Side-chain changes in a minibinder against a Sphingomonas globin

The surface this binder covers on its target, a globin domain-containing protein from Sphingomonas, is mostly helical. It combines a stretch near the N-terminus with part of a later helix, and has nonpolar side chains bordered by charged ones. The binder is a 67-residue minibinder that meets it with two helices. Nothing here was measured: the structures and the binding outcomes are all computed predictions.

Target sequence: MHARQIEQIRDTFVHVLFDPERAAGVFYGRLFDLAPETRPLFKSDMDEQGRVLIRSLATIITGLSRFDAMVPTLTDLAIRHDGYGVRRDHYAIVGTAIIDMLEVVCPDDFDDSVRAAWIEAYGLIADTMIAAAYPPSPNADAITG

Starting binder sequence: SIATQRRLFQKLFRKVKKDADEKGGLTARQVLNIARARFLQVMGVDLSEEQALAFLEDSPDYAEVAA

Computed backbone of the complex, before any changes:
């Protein structure tokens, strides 16, 4: 990712920093519209799950300029999500819900360039996590750190 | 990265200040303390007032808060 794209992502993430409960609420509302089957996973822990989601995004956004260094953290996160029952096809749905949430909380700042930057960032994150949680072969781990 | 945290905090401070000004205004110290609380909540970084001021030292916002 280019430095300009990382700055665009951090600029728009400030809206999440400003009102994290609203951001989490919009995200989950959209997630449950897209994938109603996920709702039972969050029923009793919504406030805590929202804080974990937002904290994880903050960690990722901070580390984008050194993405290779984030691979161990993303690997651990992916293994934890697999243990919760998150499946490969849910990663695309989560990405859509994140982008839709950002459009709501960043209505004036979220143009096509910013959207493309977030899509690229989420694609890198999701691909890393999917590879860690659902390895395709015995040799896959030798390629990534 | 301290540099990344510094820049994010400066951006958050400006947004809290803009929001406060639109709603009748808060003191610069009240804005600082709101920004500190949200930074702790989301980033997990507990900035003291002194540390938060230091993050603003190279920003146009510093003069208002330091006064």

Each mutant was made from the best design at that point, called the parent, and compared with it.

1. The model suggested that L12A left affinity for the target far lower than before. In the parent, Leu12 on the binder's first helix rested against target Leu17 and Phe18. With alanine, the binder could not be placed reliably. A lone methyl group probably could not reach far enough to cover those two nonpolar side chains, and the change was dropped.

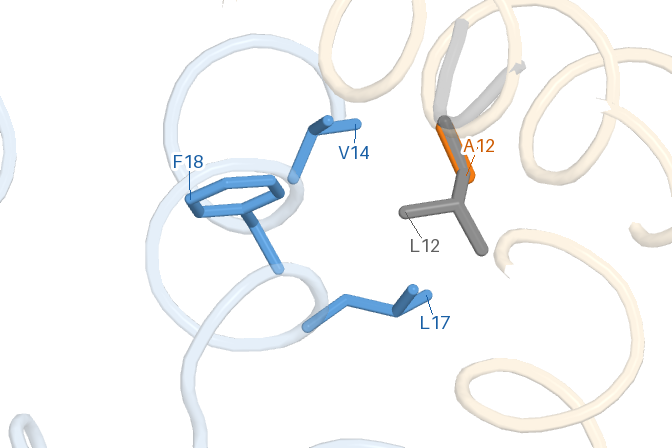
L12A beside target Val14, Leu17 and Phe18, with the old side chain in gray, the new one in orange and target residues in blue. The close-ups each come from a single predicted structure, whose polar contacts are dashed; a bond that most other predictions lack is treated as absent in the text.

2. With L12V, the binder's engagement with the target was predicted to be severely impaired. No dependable bound arrangement emerged, so the parent stayed. Valine is nonpolar, but it is shorter than leucine and branches next to the backbone, which suits a helix less well. Hydrophobicity alone seemed insufficient opposite target Leu17 and Phe18.

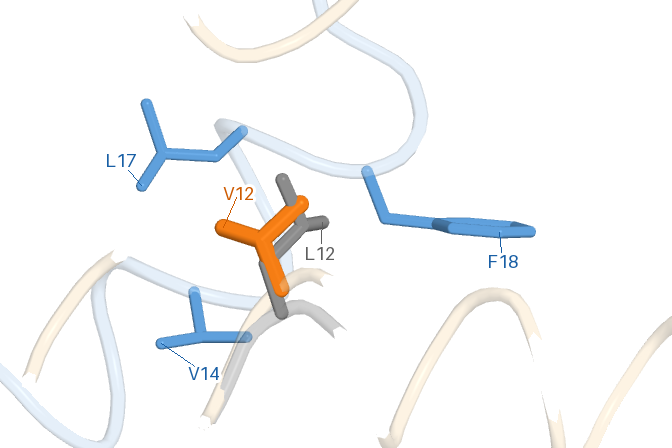
L12V with target Val14, Leu17 and Phe18.

3. Computed ranking placed K11M about level with the parent, and it was not kept. Lys11, on the binder's first helix, had formed salt bridges with target Glu7 and Asp11 while lying against Asp11 and Val14. Methionine retained the packing without the charge. Meanwhile, binder Arg7 paired with target Asp11 and touched Glu7, and binder Thr4 gained a hydrogen bond to target Arg10, which may have offset the lost bridges.

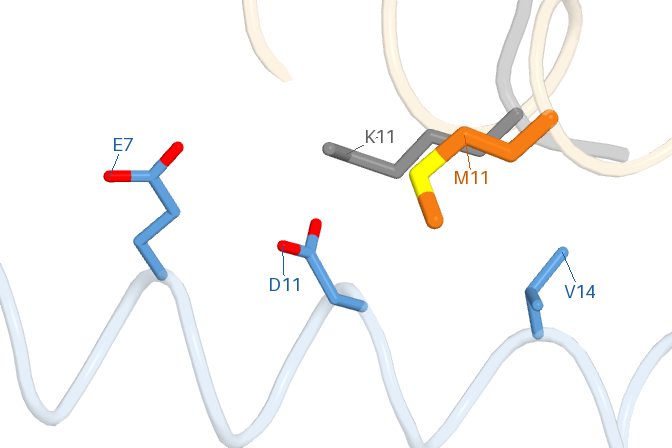
K11M near target Glu7, Asp11 and Val14.

4. As far as predicted binding went, R38Y was highly detrimental and was discarded. Arg38, on the binder's second helix, had donated a hydrogen bond to the backbone of target Phe18. The tyrosine mutant had no trustworthy placement. A rigid ring with one hydroxyl probably could not reproduce the way arginine's long, flexible chain presents several donors to a backbone carbonyl.

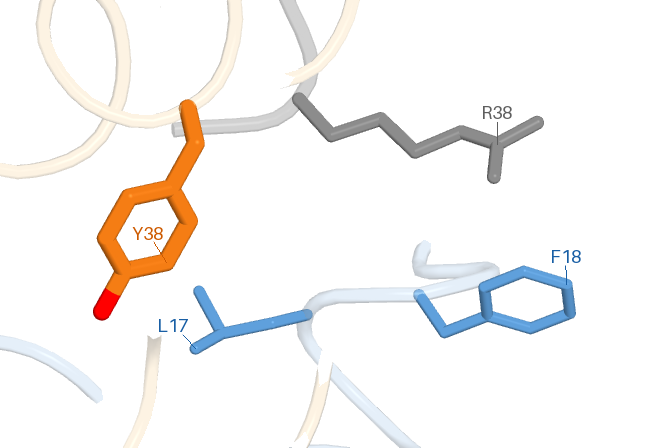
R38Y laid onto the parent's pose, with target Leu17 and Phe18.

5. The model suggested that G44W left affinity roughly where it was. Gly44, in a binder loop, only grazed target Arg55, whereas tryptophan lay against it. Binder Phe39 also gained contact with target Leu17, but the backbone of binder Val42 lost its hydrogen bond to Arg55. The gains and the loss may have cancelled, and glycine stayed.

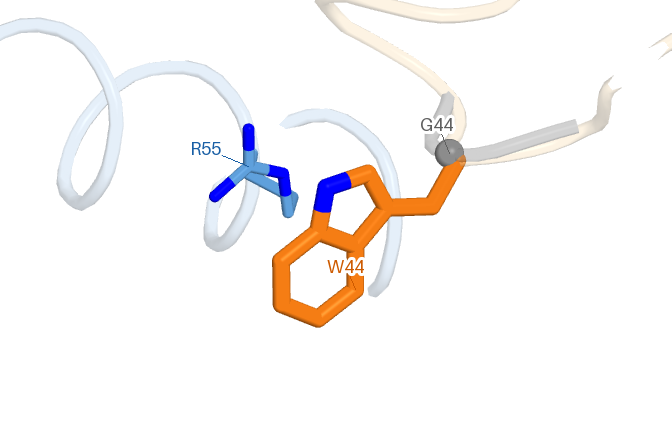
G44W next to target Arg55.

6. When the binder took on K15L, its predicted engagement was enhanced, and this mutant became the parent. Both side chains at this first-helix position contacted target Val14, His15 and Phe18. The likely advantage was chemical, since leucine can cover that largely nonpolar patch without drawing a charge away from water. The gain came despite loss of the backbone hydrogen bond between binder Val42 and target Arg55.

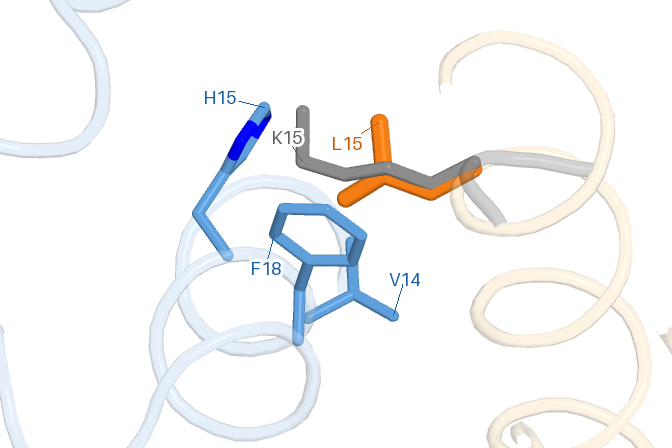
K15L with target Val14, His15 and Phe18.

7. The calculation placed T4H below the parent, so it was not kept. Thr4, near the start of the binder's first helix, had touched target Arg10 and Thr62. Histidine stayed against Arg10 and hydrogen-bonded to it, but no longer met Thr62. The larger ring may have fitted this spot less well, though the contacts alone did not settle the cause.

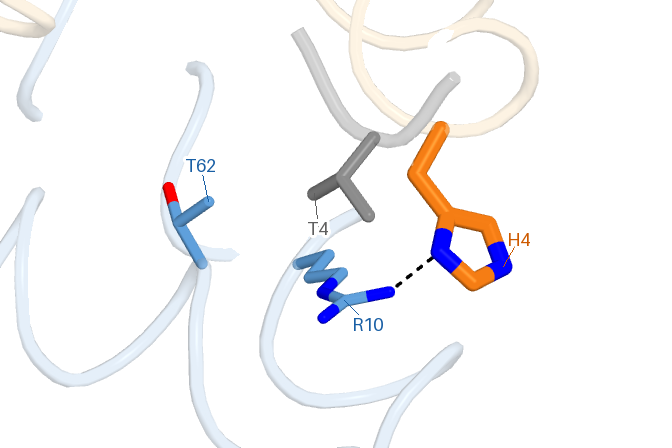
T4H near target Arg10 and Thr62.

8. For modelled binding, D19G was detrimental, and the parent stood. The binder's Asp19, on its first helix, had leaned on target Phe18, while glycine made no lasting contact. Removing the side chain probably uncovered part of the ring, and glycine's flexibility may also have loosened the helix.

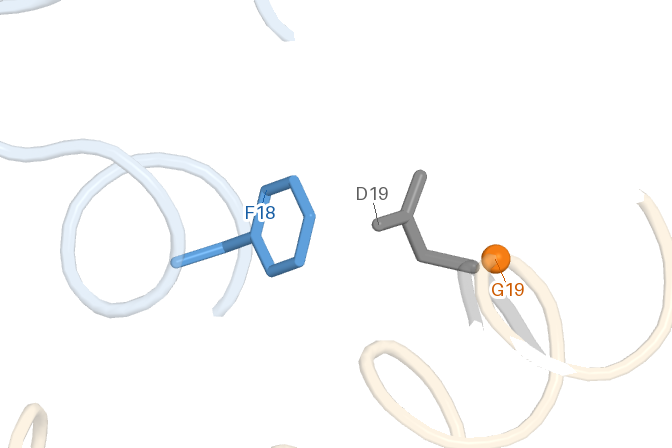
D19G beside target Phe18.

9. The model suggested that V16A+K17R+Q41R left affinity essentially unchanged. On the binder's first helix, Ala16 still touched target Phe18, and position 17 made no persistent contact as either lysine or arginine. On the second, Arg41 kept the backbone hydrogen bond to target Arg55 and added packing and a salt bridge with target Glu21. Binder Arg38 also came to rest on Phe18. The added contacts brought no net benefit, although opposing effects could have been hidden in the combination. None of these changes was carried forward.

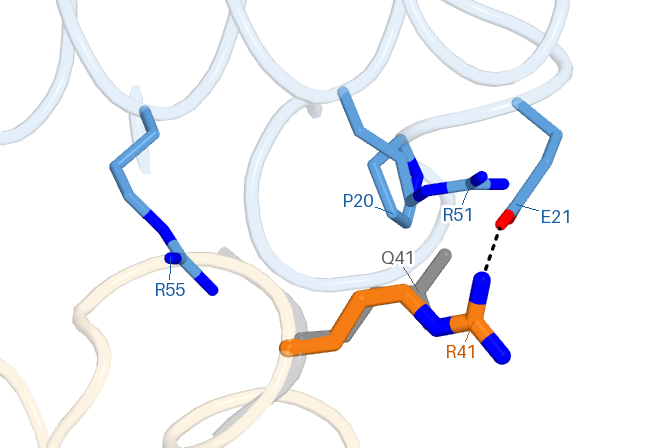
Q41R with target Pro20, Glu21, Arg51 and Arg55.

10. With K11Q+L12I+G44A, engagement was expected to be greatly impaired, and the set was rejected. The complex was too uncertain for new contacts to be read. Glutamine removed the charge behind binder Lys11's salt bridges, isoleucine reshaped the side chain facing target Leu17 and Phe18, and alanine replaced the loop glycine. Because binder positions 11 and 44 had tolerated other changes and position 12 had not, L12I was the likeliest cause, but it was not tested alone.

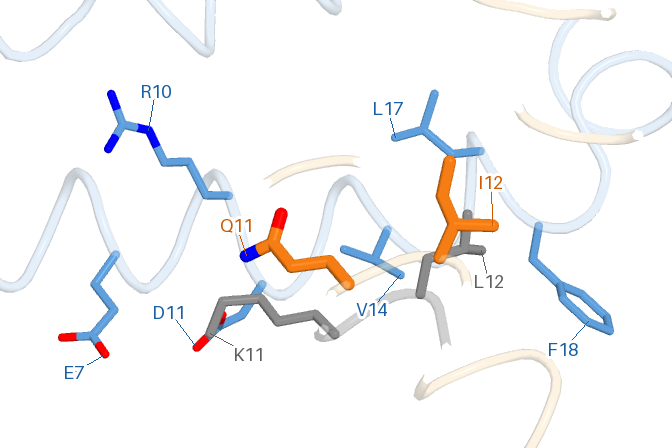
K11Q+L12I with target Glu7, Arg10, Asp11, Val14, Leu17 and Phe18.

11. In the predictions, T4Y+Q41L+V42Q fell far below the parent, which was retained. Binder Thr4 had contacted target Arg10 and Thr62, the backbone of binder Gln41 had bonded to target Arg55, and binder Val42 had sat among target Leu17, Pro20 and Ile54. The mutant gave no convincing bound structure. A polar glutamine in that nonpolar site was one plausible problem and a bulky ring at position 4 another, but their effects could not be separated from each other or from Q41L.

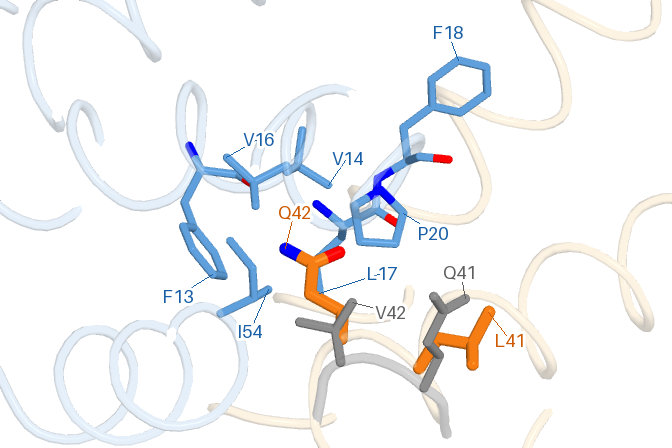
Q41L+V42Q overlaid on the parent's pose, with target residues including Phe13, Leu17, Phe18, Pro20 and Ile54.

12. As far as computed binding went, T4K was strongly detrimental, and threonine stayed. The lysine still touched target Arg10 and Thr62 and even added a hydrogen bond to target Ser65. However, it brought a positive charge close to that of Arg10, and the repulsion probably outweighed the new bond.

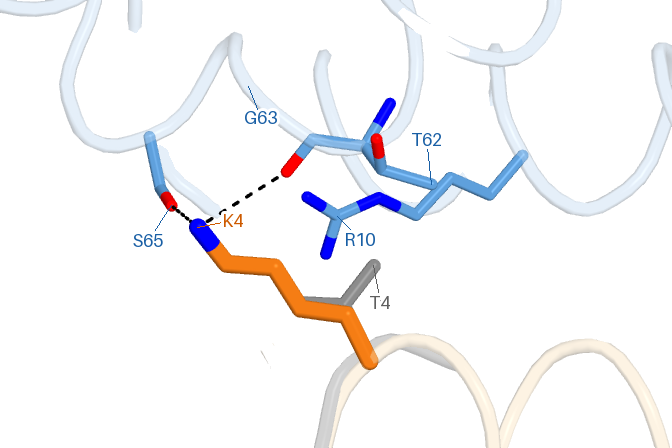
T4K among target Arg10, Thr62, Gly63 and Ser65.

13. The model suggested that R7K+L8K+L12M left affinity much lower than before, so all were dropped. On the parent's first helix, Arg7 had only brushed target Glu7, Leu8 had lain against target Arg10, and Leu12 had covered target Leu17 and Phe18. The mutant's position on the target was unresolved. Lysine at position 8 may have been repelled by Arg10, and methionine may have lacked the shape needed at position 12, but neither was isolated.

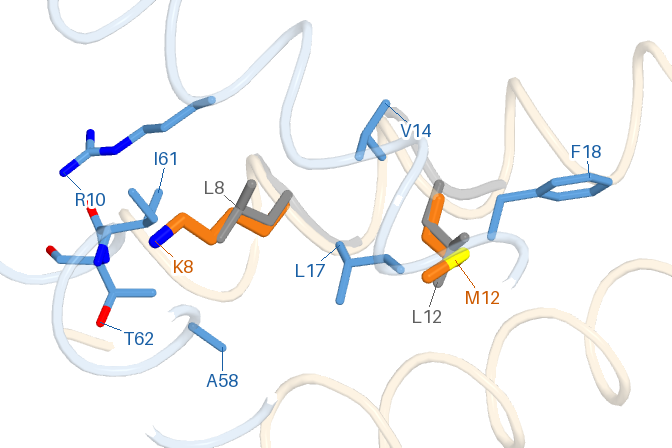
L8K+L12M superimposed on the parent's pose, with target residues including Arg10, Val14, Leu17, Phe18 and Thr62.

14. Once the binder took on L8Q, its engagement was predicted to be enhanced, making this the new parent, with K15L retained. Where leucine had simply rested on target Arg10, glutamine hydrogen-bonded to that residue's backbone and contacted target Val14. Binder Lys11 also changed partners on the target, giving up its salt bridge with Glu7 for one with Asp109, a hydrogen bond to the Asp11 backbone and contact with His15. Binder Thr4 lost touch with target Thr62. A neutral hydrogen-bond donor seemed to suit this polar margin, perhaps partly by adjusting how the helix sat.

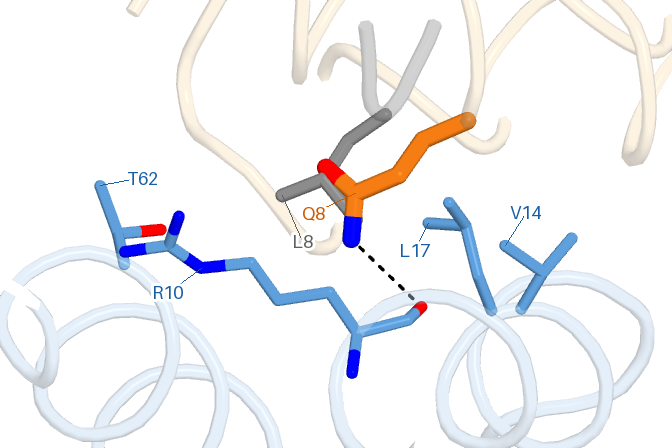
L8Q with target Arg10, Val14, Leu17 and Thr62.

15. Computed ranking put R7L roughly level with the parent, and it was not adopted. Binder Arg7 by now formed a salt bridge with target Glu7, whereas leucine found no regular partner. The bridge apparently contributed little, as is common for charge pairs that compete with water at the edge of an interface.

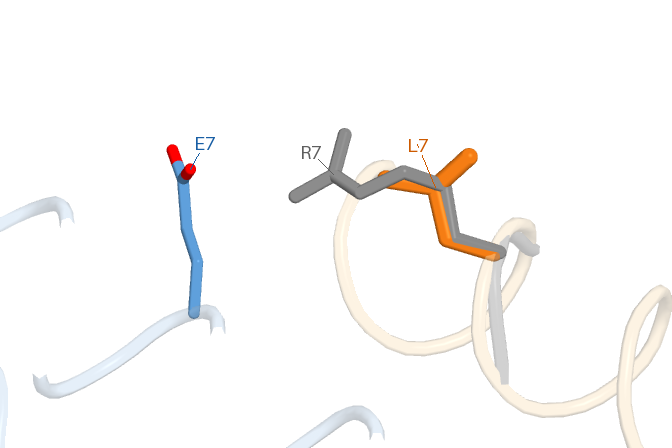
R7L beside target Glu7.

16. For predicted binding, V16L+Q41D+V42Y was beneficial, and all three changes passed into the parent. Binder Leu16 touched target Phe18, as valine had. Binder Asp41 kept the backbone hydrogen bond to target Arg55 but lost glutamine's bond to target Glu21. Binder Tyr42 retained contact with target Leu17, Pro20 and Ile54, lost Phe13 and reached Arg51. Elsewhere, binder Lys11 gained a hydrogen bond to target His15 and binder Arg38 gained one to the backbone of target Leu17, while binder Phe39 lost contact with Leu17. The larger side chains at positions 16 and 42 may have covered the target more fully, but the benefit could be assigned only to the set.

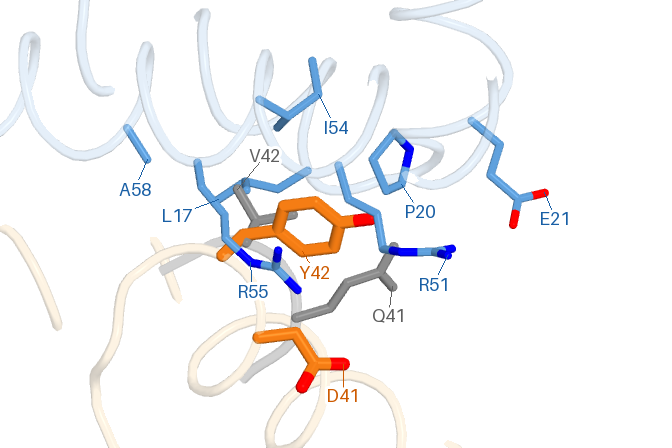
Q41D+V42Y with target Leu17, Pro20, Glu21, Arg51, Ile54, Arg55 and Ala58.

17. The model suggested that R7L, applied to this newer parent, left affinity about where it was. The salt bridge from binder Arg7 to target Glu7 again disappeared, with no stable contact from leucine to replace it. This supported the view that the pair was dispensable, and the parent was unchanged.

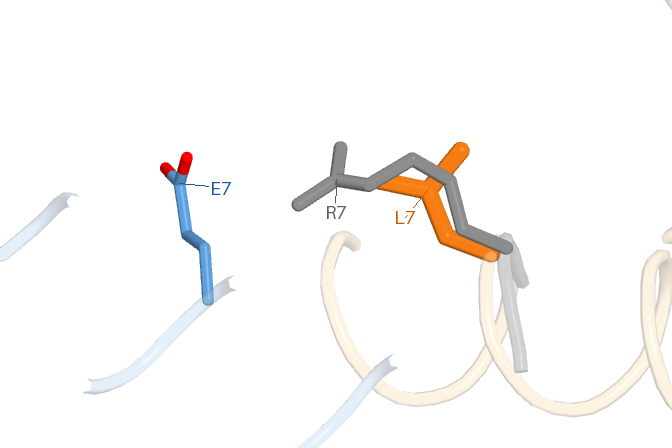
R7L in the newer parent, with target Glu7.

The best design overall was mutant 16, which carried L8Q+K15L+V16L+Q41D+V42Y relative to the start. It was predicted to bind far better than the starting design, and its interface was modelled with confidence.

Final binder sequence: SIATQRRQFQKLFRLLKKDADEKGGLTARQVLNIARARFLDYMGVDLSEEQALAFLEDSPDYAEVAA

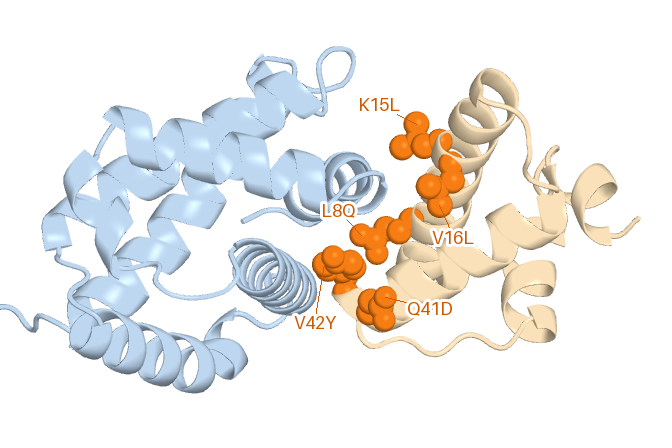
The whole final complex, with the target in pale blue, the binder in pale orange and side chains that differ from the start as orange spheres.

Taken together, the predictions favor a binder that covers target Val14, Leu17 and Phe18 with well-fitted nonpolar side chains. On the binder's first helix, that means leucine at positions 12 and 15, supported by a nonpolar residue at 16 and a side chain at 19 that reaches Phe18. On the second, they favor Arg38 for bonding to the target backbone, and a largely nonpolar residue at 42 against target Leu17, Pro20 and Ile54. Tyrosine did well there in company with binder Leu16 and Asp41. Near target Arg10, they favor neutral polar residues on the binder, namely a small threonine at 4 and glutamine at 8.

The predictions argue against shortening binder Leu12, and every combination that replaced it also fared badly. They likewise disfavor tyrosine at 38, glycine at 19, histidine at 4 and positive charge close to target Arg10. Binder positions 7, 11 and 44 each tolerated a very different side chain, so the modelled interface seems to depend less on those peripheral contacts than on the fit around the nonpolar patch.